The target is a response regulator receiver protein from Spirosoma.

Target sequence: MSQDQQKNWMMVVEDQVDAWLLLKGALRRTLPHVLTVDASNGPTALSYLHGCLVERRPLPRMILMDLYMPALEDGLKLLHTLKEPASAYSHLPVVVMSSSTDPRDRQHVTQRGSSYLTKPLSYSDWDSFMASIDRHWNESLTIPPV

Starting binder: MIIKEVEEILKNNDKKEILKELKKLAKKYGFEILFEFDENDQMIFAKKRKDGSTYIINIYKFNGKWKADEYIEYPDGLYIEIN

Backbone model:
């Protein structure tokens, strides 16, 4: 990876290994030059982000996170921590993905100013899902790095 | 080293035989198969290690070639690629 590509990276938070590796494969096909750092839970994601601040390494350009990790409370806790006004991360774009059919889950996410994407249920849904990820990624690059 | 046996199986030109042999190999070494899709050419093996980490093998076809990547999920939940 070039140094410029290493500065532009995505954090992925996904607690299920199979879902994570399916997503990683899709990212490799759609966004082949994007480096990811991958965590299975919120506390580990936050610990990694804290390390970036302490060591003065670049923060990610965006965070892609699951909502149920494994419970809704876990995902909302991460989202709320990231988006707290005093948070060093509050300006980072966060895209939340979920298989949930409950419209209240979308409301919880969008009320915090984050985007919400439905996870693909079938192979035909992956193209539109990845197009959305690609759009969010490219939009994140238009925001000046911190 | 199971990864060497995986790589040897992947030299076969017959996808059906590759899948059959990979399933036998997972059973031989006590791996859980987390994902298997015939039409997507992907298989994911996982095995919990004594230290609490999980060793993961992702087997997939990319640009016409079979690949096998190794990962560790550490007990704290960080996923790290080996190699």
């Amino acid at each position: 990876m070039s140094q410029d590509q290493q500065k532009n990276w995505m954090m992925v938070v996904e607690d299920q290994v199979d879902a994570w590796l399916l997503l990683k494969g899709a990212l490799r096909r759609t966004l082949p030059h994007v480096l990811t750092v991958d965590a299975s839970n919120g506390p580990t994601a936050l610990s990694y982000l804290h390390g970036c601040l302490v060591e003065r390494r670049p923060l990610p350009r965006m965070i892609l996170m699951d909502l149920y990790m494994p419970a809704l409370e876990d995902g909302l806790k991460l989202l709320h921590t990231l988006k707290e006004p005093a948070s060093a991360y509050s300006h980072l774009p966060v895209v939340v993905m979920s298989s949930s059919t409950d419209p209240r889950d979308r409301q919880h996410v969008t009320q915090r100013g984050s985007s919400y994407l439905t996870k693909p249920l079938s192979y035909s849904d992956w193209d539109s899902f990845m197009a959305s990820i690609d759009r969010h990624w490219n939009e994140s690059l238009t925001i000046p790095p911190v | 080293m199971i990864i060497k046996e995986v790589e040897e199986i992947l030299k076969n030109n017959d996808k059906k035989e590759i899948l059959k042999e990979l399933k036998k190999l997972a059973k031989k070494y006590g791996f859980e198969i987390l994902f298997e899709f015939d039409e997507n050419d992907q298989m994911i093996f996982a095995k919990k290690r004594k230290d609490g980490s999980t060793y993961i093998i992702n087997i997939y076809k990319f640009n016409g070639k079979w690949k096998a990547d190794e990962y560790i999920e550490y007990p704290d939940g960080l996923y790290i690629e080996i190699n």

Every structure and every effect on binding described here comes from computation, not from measurement.

What does Y79M do to the starting design, our first parent? The binder's Tyr79, on strand 5, hydrogen bonds to the backbone of the target's Glu14, pairs backbones with Asp38, and lies against Val17, Trp20, Ala39 and Ser40. The mutation is predicted to diminish binding sharply. No reliable pose emerges, perhaps because methionine offers neither a broad flat face nor a side-chain hydrogen bond donor.

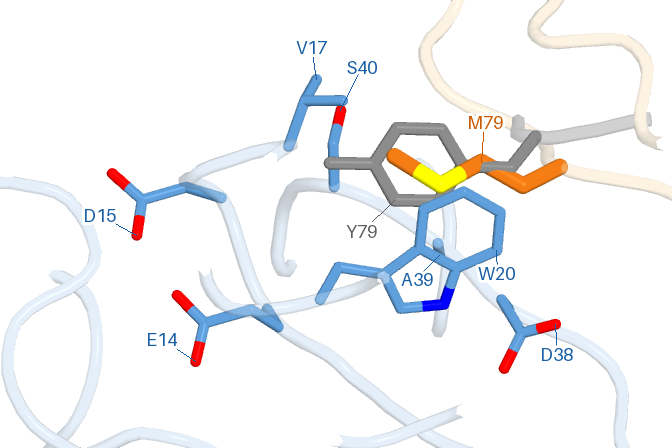
Y79M near the target's Glu14, Trp20 and Asp38, with the old side chain gray, the new one orange and target residues blue. Only one of the repeated predictions is pictured each time, with dashes for its possible hydrogen bonds; the text goes by what most predictions agree on, which may be fewer bonds.

How does E39I+D69E+E73W fare? The binder's Glu39 has no steady partner, while on strand 4 Asp69 forms a salt bridge with the target's Arg28 and Glu73 hydrogen bonds to its Ser40. The variant ranks far worse and cannot be placed with confidence. A bulky tryptophan or a longer acid could each disturb the fit, but their effects can't be separated.

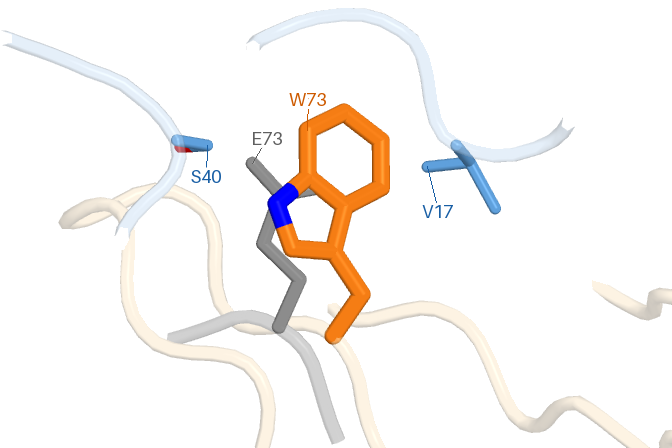
E73W beside the target's Val17 and Ser40.

What happens with I44V? The binder's Ile44, on strand 2, rests against the target's helical Asp18 and Leu21. Predicted binding falls steeply. Valine keeps Leu21 but no longer reaches Asp18, and hydrogen bonds to the target's Tyr123 and Ser40 disappear elsewhere. One carbon fewer seems enough to change how the sheet sits on the helix.

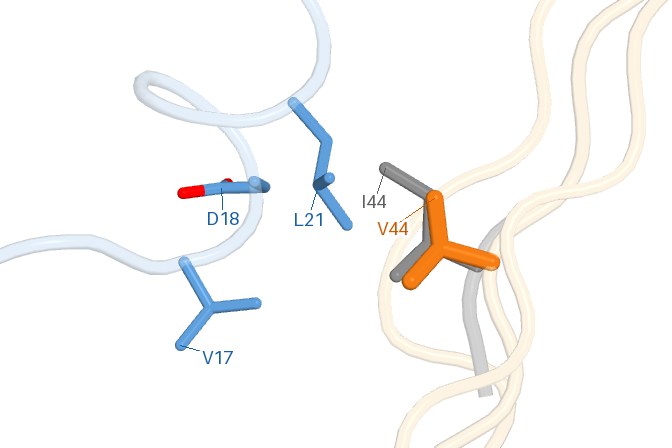
I44V with the target's Val17, Asp18 and Leu21.

And F37E+N58I+Y79L? The binder's loop residue Phe37 touches the target's Tyr123, Asn58 on strand 3 touches Leu21, and Tyr79 holds the site around Trp20. This combination ranks far worse, with no dependable pose. Leucine, like methionine, cannot donate a side-chain hydrogen bond to the target's Glu14, though the other mutations may contribute.

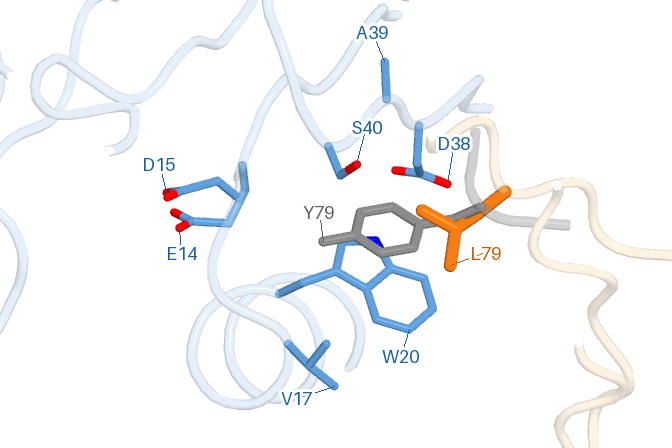
Y79L among the target's Glu14, Val17, Trp20 and Asp38.

Where does Y79R lead? It again replaces the tyrosine that spans the target's Glu14, Trp20 and Asp38. Arginine is predicted to boost binding, and this design becomes the parent. Arg79 keeps the Asp38 backbone pairing and the contact with Trp20, and hydrogen bonds to the backbones of both Glu14 and Asp15. Its long reach and flat, donor-rich, positive tip probably suit this acidic patch. Elsewhere, the binder's Glu81 gains a salt bridge with the target's Arg28.

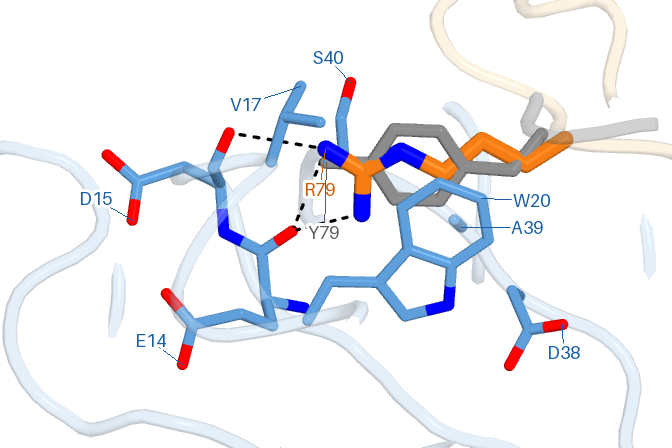
Y79R alongside the target's Glu14, Asp15, Trp20 and Asp38.

What about N58M+Y60Q+R79H? In the parent, Asn58 touches the target's Leu21, Tyr60 hydrogen bonds to Arg28, and Arg79 reaches Glu14 and Asp15. The result ranks far worse. Its pose is too uncertain to interpret; histidine may be too short to stand in for arginine, but two other contacts change at once.

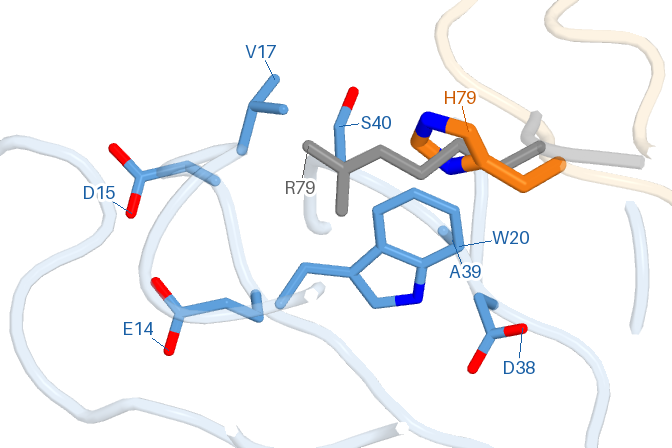
R79H near the target's Glu14, Asp15, Trp20 and Asp38.

How does the interface respond to I44M+Y71L+E73Q? The binder's Ile44 meets the target's Asp18 and Leu21, Tyr71 on strand 4 covers Trp20, Leu21 and Lys24, and Glu73 now only grazes Val17 and Ser40. A large loss of binding is predicted. Met44 trades Asp18 for Lys24, Leu71 lets go of Leu21, and Gln73 has no steady partner. Poorer packing over the target's helix is a plausible cause.

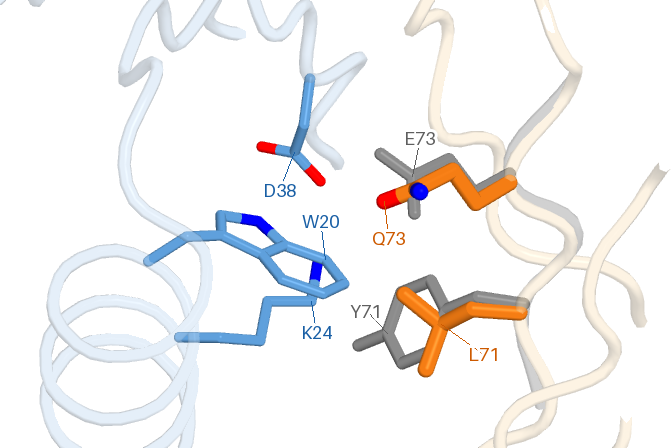
Y71L and E73Q with the target's Trp20, Lys24 and Asp38, the old binder overlaid on the new pose.

What does N58I do alone? The parent's Asn58 sits against the target's Leu21. The mutant ranks worse. Isoleucine adds contact with the target's Trp20, but the binder's Ile44 loses Asp18, Tyr71 loses Leu21, and Tyr60 loses its hydrogen bond to Arg28. The branched side chain may crowd its neighbors out of position.

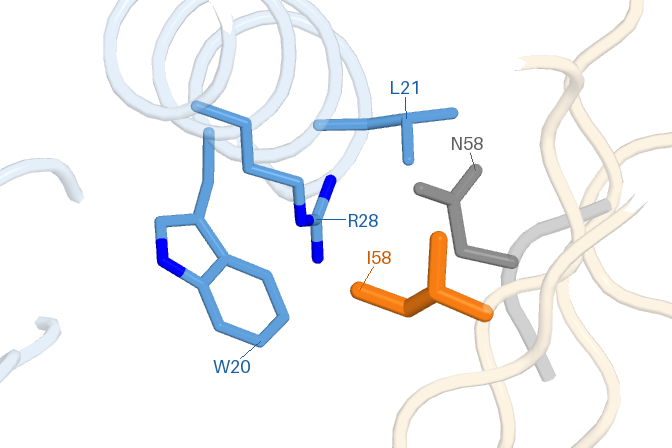
N58I beside the target's Trp20, Leu21 and Arg28.

Does E73H make a difference? The binder's Glu73 just brushes the target's Val17 and Ser40. Histidine is predicted to diminish binding greatly. It brushes the same two residues, and the only loss is between the binder's Ile44 and the target's Asp18, so the contacts hardly explain the size of the drop.

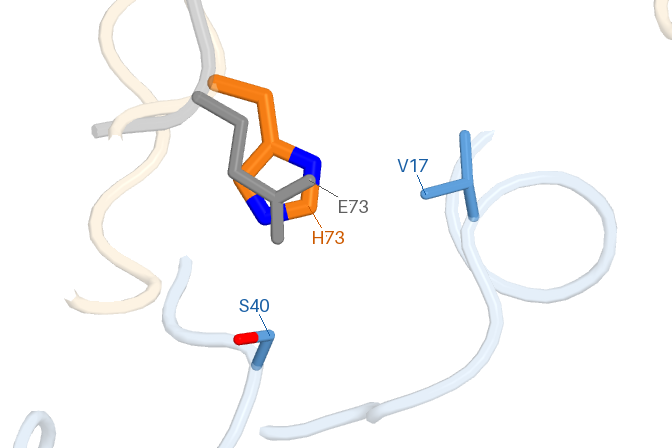
E73H next to the target's Val17 and Ser40.

What comes of Q42K+Y60K+R79K? The binder's loop residue Gln42 lightly touches the target's Leu21 and Leu22, Tyr60 bonds to Arg28, and Arg79 bonds to the Glu14 and Asp15 backbones. The trio ranks worse. Lys42 and Lys60 form salt bridges with the target's Asp18, and Lys79 with Asp38, but the pose shifts, Ile44 loses both partners, and the bonds to Glu14 and Asp15 vanish. The new charge pairs apparently do not repay those losses.

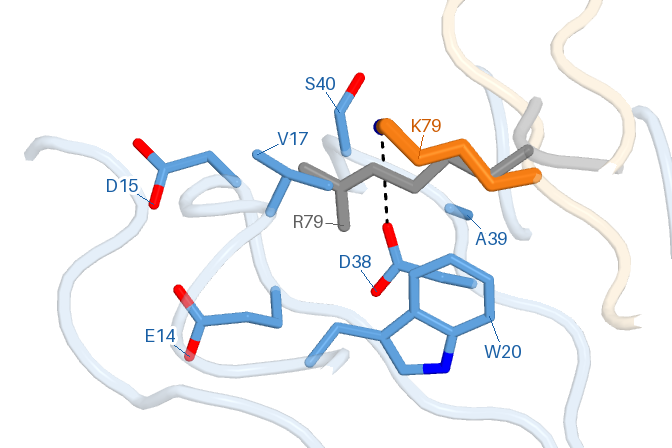
R79K with the target's Glu14, Asp15, Trp20 and Asp38.

How about F62L+D69M+D76L? The binder's Phe62, on strand 3, touches the target's Arg29, Asp69 pairs with Arg28, and the backbone of loop residue Asp76 bonds to Asn41 and Thr44. Predicted binding declines. Leu62 and Leu76 preserve those contacts, whereas Met69 merely leans on Arg28 and Tyr60 stops bonding to it. Losing these polar links is a likely, though not isolated, cause.

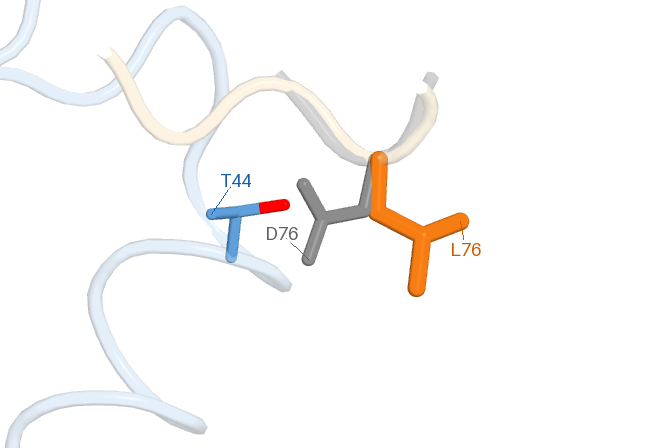
D76L near the target's Thr44.

What is the effect of L34I? The binder's Leu34, on strand 1, lies against the target's Val17. The ranking is essentially unchanged, so the parent stays. Isoleucine only skims Val17 and Asp18, suggesting some tolerance for side-chain shape here.

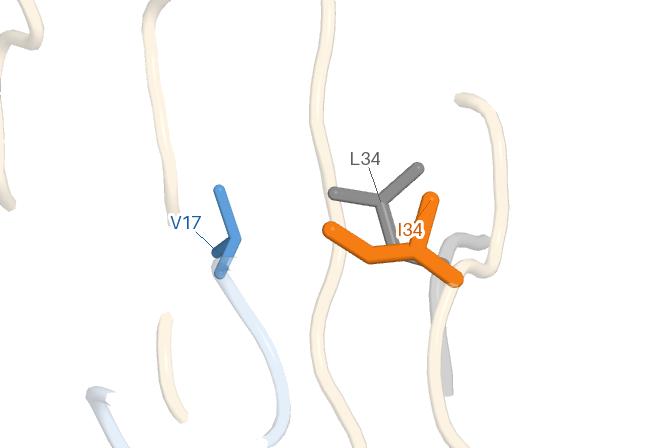
L34I beside the target's Val17.

How does F35R+N40M+E73Q compare? The binder's Phe35, on strand 1, touches the target's Asp18, its loop residue Asn40 now has no steady partner, and Glu73 grazes Val17 and Ser40. The set ranks better and is carried forward whole. Arg35 forms a salt bridge with Asp18 and touches Leu22, Met40 settles against Leu22 and Tyr123, and Gln73 remains marginal. Charge pairing and added nonpolar contact could both help, but no mutation can be credited alone.

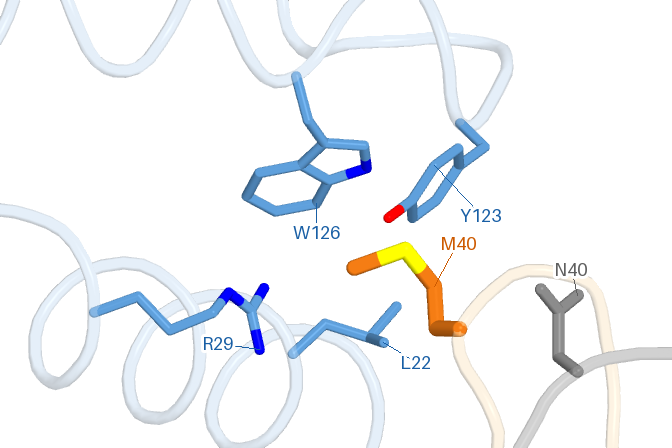
N40M with the target's Leu22, Arg29, Tyr123 and Trp126, the old binder overlaid on the new pose.

What follows from M40N+I56Y+R79Q? The parent's Met40 touches the target's Leu22 and Tyr123, Ile56 on strand 3 touches Val17, and Arg79 bonds to Glu14 and Asp15. Together these are predicted to diminish binding severely. Asn40 keeps only Tyr123, and Gln79 bonds to the target's Ala39 backbone instead. Tyr56 spreads onto Trp20 and Leu21, while the binder's Leu34, Ile44 and Asn58 each lose a contact. Crowding and the shorter reach at position 79 may both matter.

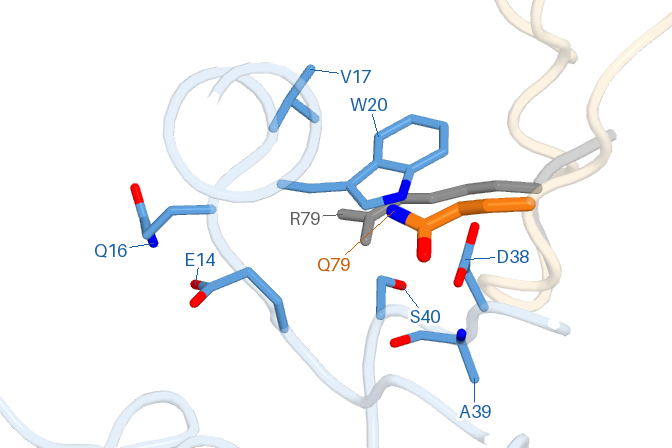
R79Q among the target's Glu14, Trp20, Asp38 and Ala39.

Does Y29R change anything? The binder's Tyr29, on helix 2, has no steady contact with the target. Predicted binding holds about level, and the mutation is not kept. Arginine finds no partner either, as befits a position away from the interface.

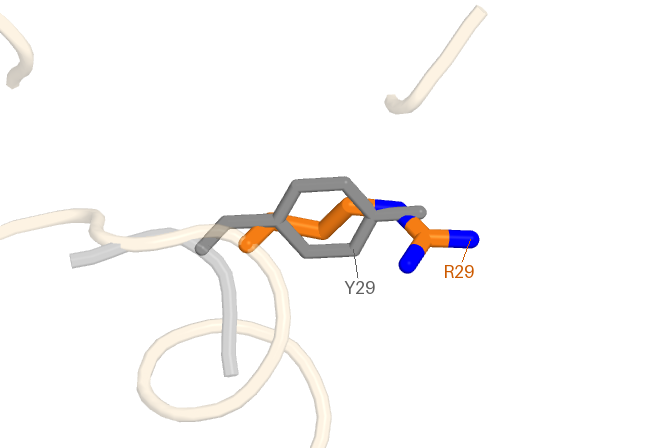
Y29R, with no target residue close enough to draw.

What does Q42P bring? In this parent, the binder's Gln42 rests on the target's Leu22. Proline is predicted to boost binding and is kept. It touches the same leucine, while a few contacts elsewhere fade, including Met40's with Leu22. The contacts don't explain the gain; proline may stiffen the loop in a useful shape.

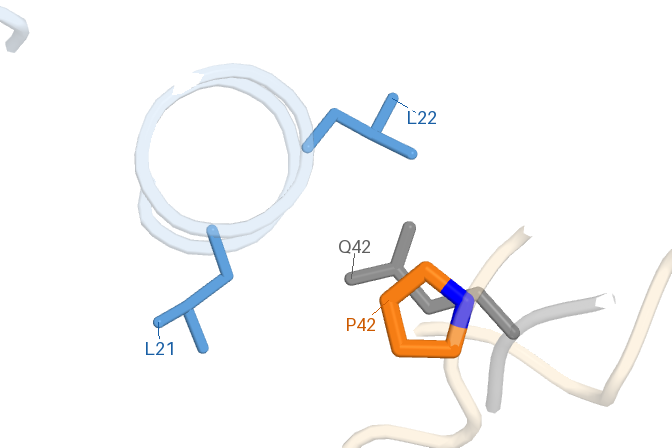
Q42P beside the target's Leu21 and Leu22.

The best design overall carries F35R+N40M+Q42P+E73Q+Y79R. It ranks far better than the start, and its interface is predicted with confidence.

Final binder: MIIKEVEEILKNNDKKEILKELKKLAKKYGFEILREFDEMDPMIFAKKRKDGSTYIINIYKFNGKWKADEYIQYPDGLRIEIN

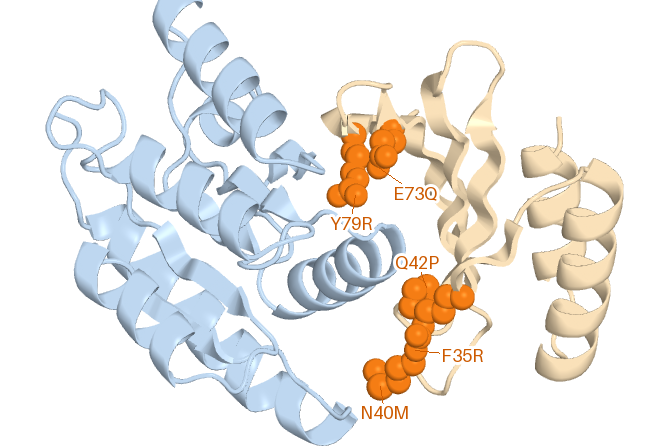
The final complex, with the target pale blue, the binder pale orange and the side chains that differ from the start as orange spheres.

For this target, the predictions favor a sheet laid across the helical face bearing Val17, Trp20 and Leu21, with the binder's strand 5 pairing backbones with the target's Asp38 and Ser40. Binder position 79 does best with a long, flat-ended hydrogen bond donor that reaches the target's Glu14 backbone: arginine first, then tyrosine.

In the center, the preferred binder residues are isoleucine at 44 and 56, compact asparagine at 58 and aromatic tyrosine at 71. Around the edge, Asp69 pairs with the target's Arg28, flanked by the binder's Tyr60 and Phe62, while Met40 and Pro42 present nonpolar surfaces to the target's Tyr123 and Leu22. The binder's Arg35 arrives in a favorable set, although its salt bridge is not among the final model's contacts.

The predictions disfavor methionine at binder position 79, valine at 44, isoleucine at 58 and histidine at 73. They also argue against adding bulk or salt bridges that come at the expense of the central packing.